How can a binder grip a surface where greasy and charged side chains lie side by side? This site, on a peptidase M15A C-terminal domain-containing protein from Eubacteriales, sets aromatic rings and a helix face among acids and bases. A partner must cover the nonpolar patches without leaving polar groups unsatisfied.

Target sequence: MYQVTKNFNLSDNFKIGEFACHDSKKSVVVDRHLVKKLEELRTACGNKSITITSGYRSKEYNDALIKKGLKASPKSNHMLGCAADIKISGMKPEEVAKKAIEVGFRGIGVYDTFTHVDVRYELVNGVQRAYDYWDMRK

Starting binder, a nanobody: QVQLVESGGGLVQPGGRLRLSCAASGFDIRKALIQWYRQSPGTERELVAAIIWSIGRIDYGDSVKGRFTISRDNAKTTVYLEMNSLKPEDTATYYCSARMARRQYWGRGTQVTVSS

In silico complex, binder last:
């Protein structure tokens, strides 16, 4: 776990600071597969700007969200650095989700104003599910 | 209450066809990932076909691609699996499943037996 003291480029279009936890410590854990898939997603969407609205969440920060009654899981992939909540310029959350499935993200969630994407490593009896999908819109 | 009821299974000769139905109730089908799985004794459940209503995504398992077609009837909230060119290895219990709000719901299954 690292506190962000210098905003390094992780890839052509993503810097480490974009994934930092939204607490005062600004700690960050980012899986390389997440960044690679986000680059692929950007390309698949015509190189439109991708905004990371939530990246890594420390255990403390995630627990605080749960205590406030916000939609956060105690086993969140955000706590592993494997997930991001995103917006893409000019695209509805469901349009982003469709592209994310095509690019090969493993977890895809549609929310009212953003799309959740993650790069799960779990296998079930040596076979990985193609993807998981959920729609949390009102 | 979420409910999924499969029907349309039976005994058929190789090369035959069947149409399975899954009647869904108690949820907004437009928000769900609807899936067909199958399972033979002694094996893991295998994904056969999937449809996400709201985004128009359809997926097929490699072993059934080109032979099976998933579809739906909006007026009756029913999902169909058209099975063509059936083979003995397609013999299994076929389950309809709905994935929504990160929970998985299952029907009781319907038996398909392909035998000469």
């Amino acid at each position: 776990m690292y506190q962000v003291t210098k905003n390094f480029n992780l890839s052509d279009n993503f810097k480490i600071g974009e994934f930092a936890c939204h607490d005062s410590k600004k700690s960050v854990v980012v899986d390389r597969h997440l960044v690679k898939k986000l680059e692929e997603l950007r390309t698949a969407c015509g190189n439109k700007s991708i905004t990371i609205t939530s990246g890594y969440r420390s255990k403390e920060y995630n627990d605080a969200l749960i205590k406030k009654g916000l939609k956060a899981s105690p086993k969140s992939n955000h706590m592993l650095g494997c997930a991001a909540d995103i917006k893409i310029s000019g695209m509805k959350p469901e349009e982003v989700a469709k592209k994310a499935i095509e690019v090969g993200f493993r977890g895809i969630g549609v929310y009212d104003t953003f799309t959740h994407v993650d790069v799960r490593y779990e296998l079930v009896n040596g076979v990985q599910r193609a993807y998981d999908y959920w729609d949390m819109r009102k | 209450q979420v409910q999924l009821v499969e029907s349309g299974g039976g005994l058929v000769q190789p090369g035959g066809r069947l149409r399975l139905s899954c009647a869904a109730s108690g949820f907004d089908i437009r928000k769900a990932l609807i899936q067909w799985y199958r399972q033979s004794p002694g094996t893991e459940r295998e994904l056969v076909a999937a449809i996400i209503w709201s985004i128009g995504r359809i997926d097929y398992g490699d072993s059934v691609k080109g032979r099976f077609t998933i579809s739906r009837d909006n007026a009756k909230t029913t999902v169909y699996l058209e099975m063509n060119s059936l083979k003995p290895e397609d013999t299994a219990t076929y389950y309809c499943s709905a994935r929504m709000a990160r929970r998985q719901y299952w029907g009781r299954g319907t038996q398909v037996t392909v035998s000469s």

Numbering runs sequentially along each chain, not by an antibody scheme. All structures and outcomes here are computed predictions, untested by experiment. Each step makes swaps in the binder and is compared with the parent sequence, the best design so far.

Step 1. What happens with histidine in place of Arg57 (CDR2) and asparagine in place of Ala101 (CDR3)?

Result: The pair is predicted to be beneficial and is carried forward. Like arginine, His57 rests against the target's Ile101, but its compact polar ring also touches and hydrogen-bonds to the target's Tyr131. Binder position 101 only grazes the target, before and after. Histidine is the likelier contributor, though neither swap is tested alone.

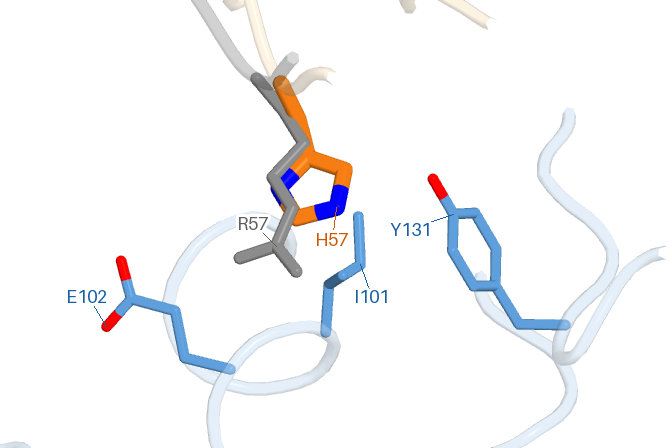
Histidine in place of Arg57 near target Ile101, Glu102 and Tyr131, with the old side chain gray, the new one orange and target residues blue. Each close-up shows one of several predicted models, with close polar atoms joined by dashes; some don't hold up in repeat predictions, and the text doesn't count them.

Step 2. How does arginine in place of Lys31 (CDR1) fare?

Result: It is predicted to stabilize the complex and joins the parent sequence. Lysine already lies against the target's Asp135 and hydrogen-bonds to the backbone of its Arg137. Arginine keeps both contacts and adds a salt bridge to Asp135, probably because its broad guanidinium group can serve both partners at once. Binder Leu33 also gains contact with target Tyr131.

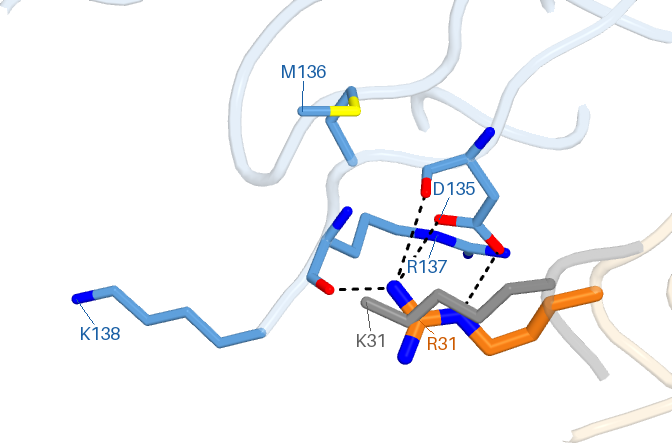
Arginine in place of Lys31, with target Asp135 and Arg137.

Step 3. What about proline in place of Leu33 (CDR1) and glutamate in place of Asp59 (CDR2)?

Result: The pair is predicted to be neutral, so the parent sequence stays. Leucine touches the target's Tyr131, whereas proline touches its Tyr133. Glu59 preserves aspartate's hydrogen bond to Tyr131. Trading one tyrosine contact for another while keeping the acid may explain the tie.

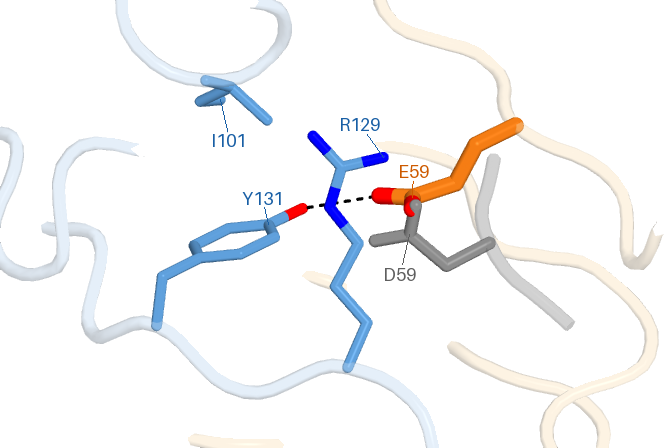
Glutamate in place of Asp59, with target Ile101, Arg129 and Tyr131.

Step 4. What follows from leucine in place of Ile55 and tyrosine in place of His57, both in CDR2?

Result: This design underperforms in silico and is set aside. Leu55 adds the target's Ala97 and Tyr133 to isoleucine's contacts with Glu94 and Lys98, while Tyr57 reaches past target Ile101 to Glu102. However, binder Asp59 loses its hydrogen bond to target Tyr131. Broader packing may not repay that loss.

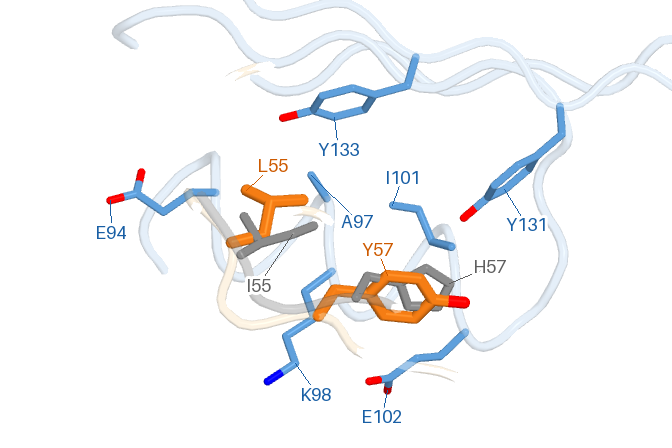
Leucine in place of Ile55 and tyrosine in place of His57, with target Glu94, Lys98, Ile101 and Tyr131.

Step 5. What comes of tyrosine in place of Leu33 (CDR1) and leucine in place of Ile52 (CDR2)?

Result: The variant is a far poorer predicted binder and is dropped. In the parent sequence, Leu33 and Ile52 cover the target's Tyr131 and Tyr133, respectively. A bulkier ring or altered branching could spoil that fit, but the variant's placement is too uncertain to show its contacts.

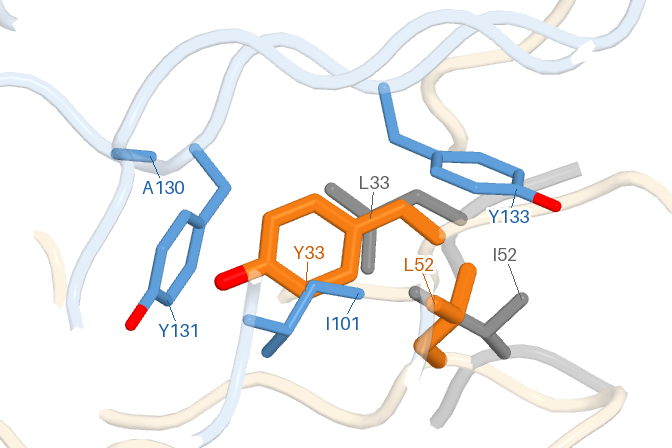
Tyrosine in place of Leu33 and leucine in place of Ile52, with target Tyr131 and Tyr133.

Step 6. How does the binder respond to tyrosine in place of both Ser54 and His57 in CDR2?

Result: The change is predicted to be deleterious and is not kept. Tyr54, like serine, only skims the target, and Tyr57 retains the contact with target Ile101. The binder's framework Tyr37 loses contact with target Val127, and its Asp59 again loses the bond to target Tyr131. Both Tyr57 designs lack that bond, suggesting that the larger ring disturbs it.

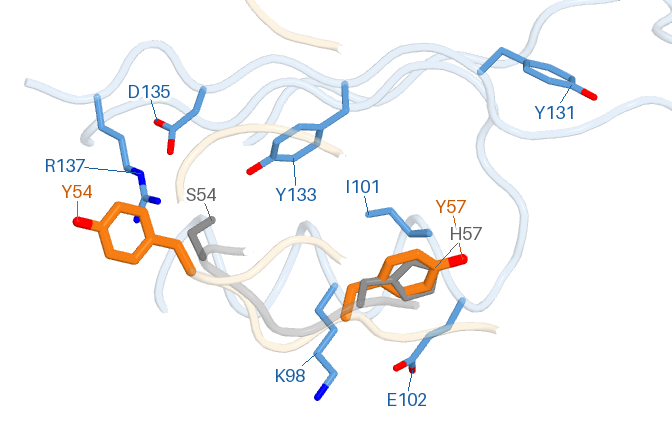
Tyrosine in place of Ser54 and His57, with target Ile101, Tyr131, Asp135 and Arg137.

Step 7. What do isoleucine in place of Leu33 (CDR1) and glutamine in place of Arg102 (CDR3) do?

Result: They are predicted to destabilize the complex greatly, and the parent sequence stands. Position 33 shifts from the target's Tyr131 to Tyr133, and binder His57 gains a hydrogen bond to Tyr131. Arginine lies against target Trp134, which the shorter, uncharged glutamine scarcely reaches. Since proline makes a similar shift in a neutral design, the lost tryptophan contact is the stronger suspect.

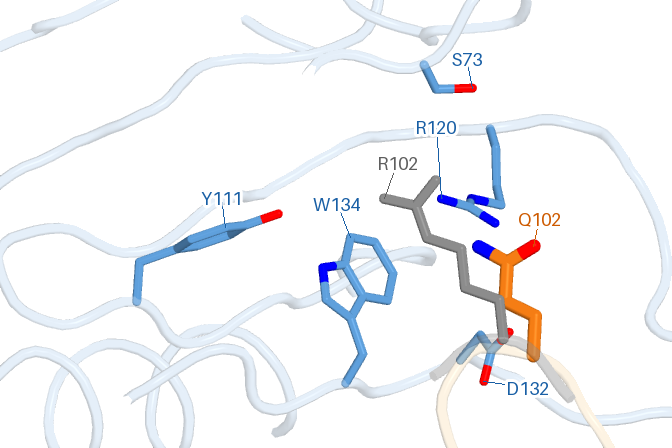
Glutamine in place of Arg102, with target Arg120, Asp132 and Trp134.

Step 8. What is the effect of isoleucine in place of Arg31 (CDR1) and lysine in place of Arg102 (CDR3)?

Result: The design underperforms badly in silico and is discarded. Ile31 still touches the target's Asp135, but a hydrocarbon side chain can supply neither the salt bridge nor the hydrogen bond to target Arg137. Lys102 keeps contact with target Trp134, though near the like charge of Arg120. Binder Tyr37 also loses target Val127.

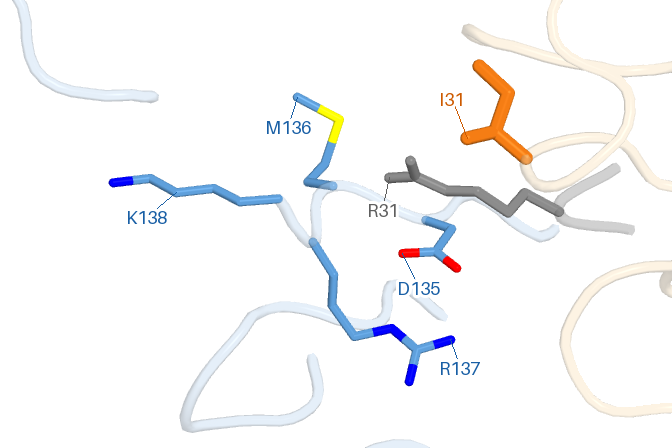
Isoleucine in place of Arg31, with target Asp135 and Arg137.

Step 9. What happens with isoleucine in place of Trp53 (CDR2) and lysine in place of Arg102 (CDR3)?

Result: This is a better predicted binder, and both swaps enter the parent sequence. Neither residue at 53 makes lasting contact with the target. Lys102 again sits against target Trp134 near Arg120, and the Tyr37 contact with target Val127 again disappears. These contacts do not explain the gain. They do, however, point to Ile31 as the likely problem in step 8.

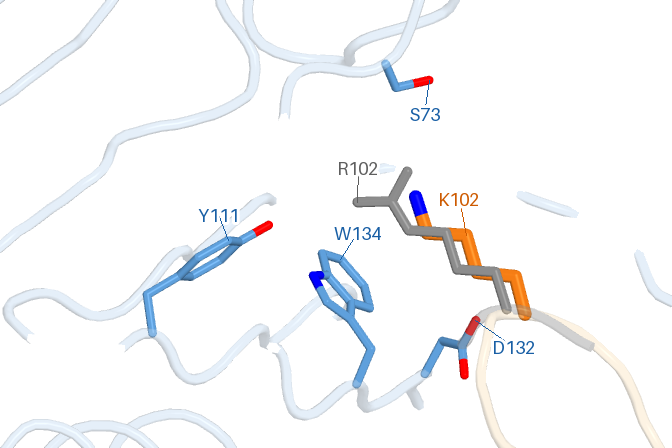
Lysine in place of Arg102, with target Tyr111, Asp132 and Trp134.

Step 10. What about leucine in place of Arg31 (CDR1) and tyrosine in place of Arg99 (CDR3)?

Result: The pair is predicted to be strongly deleterious and is rejected. Arg31 pairs with the target's Asp135, and Arg99 with its Asp132, despite the nearby positive charge of target Arg129. Neither replacement can form a salt bridge, a plausible cause, although no reliable binding arrangement emerges to inspect.

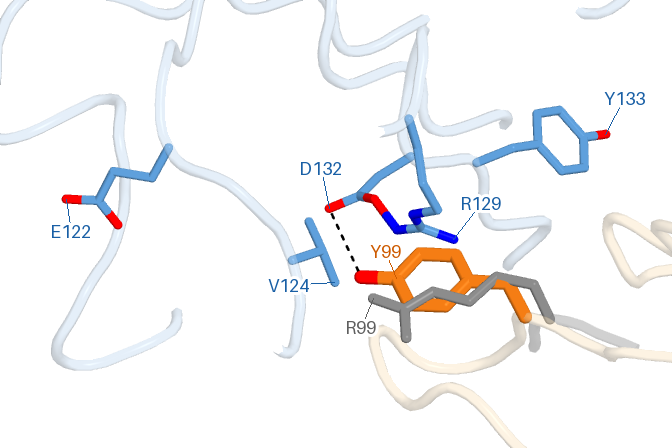
Tyrosine in place of Arg99, with target Arg129 and Asp132.

Step 11. How does leucine in place of both Ser54 and Ile55 in CDR2 fare?

Result: It is predicted to destabilize the complex, so neither swap is retained. Position 54 remains peripheral. In the current parent sequence, Ile55 nestles among the target's Glu94, Ala97, Lys98 and Tyr133. Leu55 keeps Glu94 and Tyr133 but gives up packing against the other two, with a backbone hydrogen bond to Lys98 instead. Isoleucine's shape may suit this helix face better.

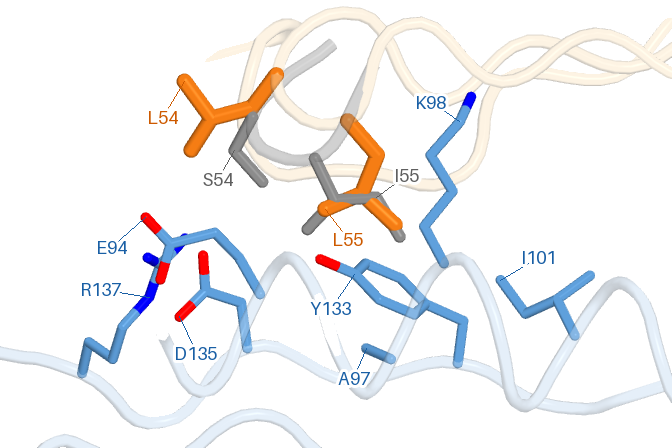
Leucine in place of Ser54 and Ile55, with target Glu94, Ala97, Lys98 and Tyr133.

Step 12. What follows from leucine in place of Ile52 and alanine in place of Ile55, both in CDR2?

Result: A far poorer predicted binder emerges, and the parent sequence is unchanged. Leu52 still meets the target's Tyr133, but the small Ala55 retains only Lys98 among isoleucine's partners. Binder Asp59 also loses its bond to target Tyr131. Reduced nonpolar cover probably matters, though Leu52 may share the blame.

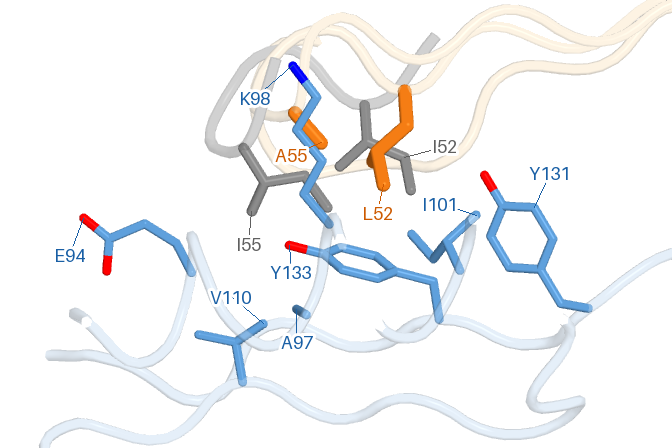
Leucine in place of Ile52 and alanine in place of Ile55, with target Ala97, Lys98 and Tyr133.

Step 13. What does alanine in place of Ser54 (CDR2) do?

Result: It performs about the same in silico and is not adopted. Serine brushes the target's Tyr133, Asp135 and Arg137, while alanine brushes only Arg137. The hydroxyl group appears to contribute little.

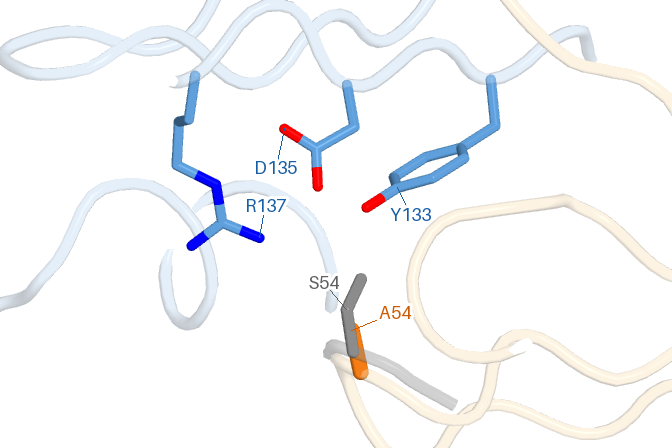
Alanine in place of Ser54, with target Tyr133, Asp135 and Arg137.

Step 14. How do tyrosine in place of Leu33 (CDR1) and leucine in place of Ile52 (CDR2) fare in the current parent sequence?

Result: Again they are predicted to be highly deleterious and are left out. Tyr33 keeps the contact with target Tyr131, Leu52 keeps target Tyr133, and binder His57 gains a hydrogen bond to Tyr131. However, binder Ile55 loses target Ala97 and Tyr133, and binder Gly56 loses its backbone bond to target Lys98. The swaps seem to unseat the neighboring part of CDR2.

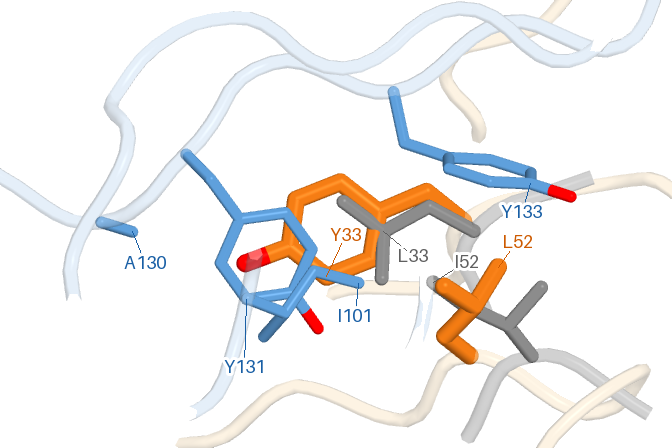
Tyrosine in place of Leu33 and leucine in place of Ile52, with target Ile101, Tyr131 and Tyr133.

Step 15. What is the effect of leucine in place of Arg31 (CDR1) alone?

Result: The swap underperforms by a wide margin in silico and is not kept. Leucine only grazes the target's Tyr133 and Asp135, losing the salt bridge and the bond to the backbone of Arg137. This swap alone could account for step 10, leaving the effect of Tyr99 unresolved.

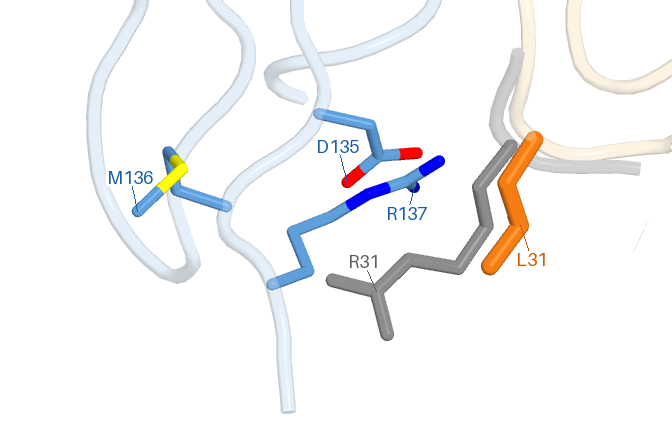
Leucine in place of Arg31, with target Asp135 and Arg137.

The best design comes from step 9 and carries Arg31, Ile53, His57, Asn101 and Lys102. It is a far better predicted binder than the start, with a confidently modelled interface.

Final sequence: QVQLVESGGGLVQPGGRLRLSCAASGFDIRRALIQWYRQSPGTERELVAAIIISIGHIDYGDSVKGRFTISRDNAKTTVYLEMNSLKPEDTATYYCSARMNKRQYWGRGTQVTVSS

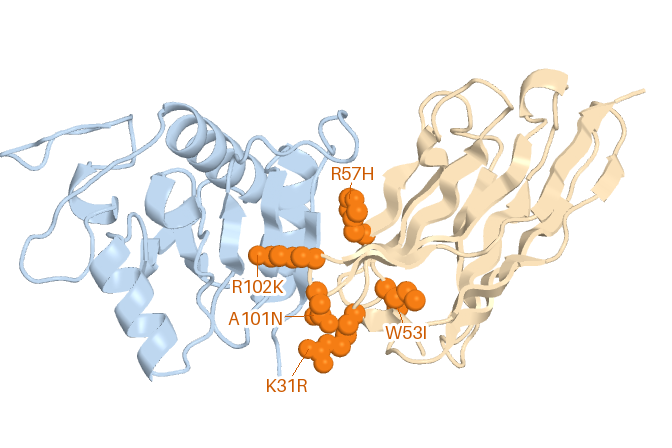
The final complex, with the target pale blue, the binder pale orange and side chains that differ from the start as orange spheres.

What does this target want? The predictions most clearly favor arginine at binder position 31, engaging target Asp135 and the backbone of Arg137. The best design also pairs Arg99 with target Asp132 and lays a long, positive side chain at 102 against target Trp134. Leu33 and Ile52 cover the target's Tyr131 and Tyr133, while Ile55, the Gly56 backbone and His57 hold its helix. An acid at 59 hydrogen-bonds to target Tyr131, and serine or alanine serves at 54.

The predictions disfavor aliphatic residues at 31. With less certainty, since these swaps come in pairs, they also argue against tyrosine at 33 or 57, leucine at 52, leucine or alanine at 55, and glutamine at 102.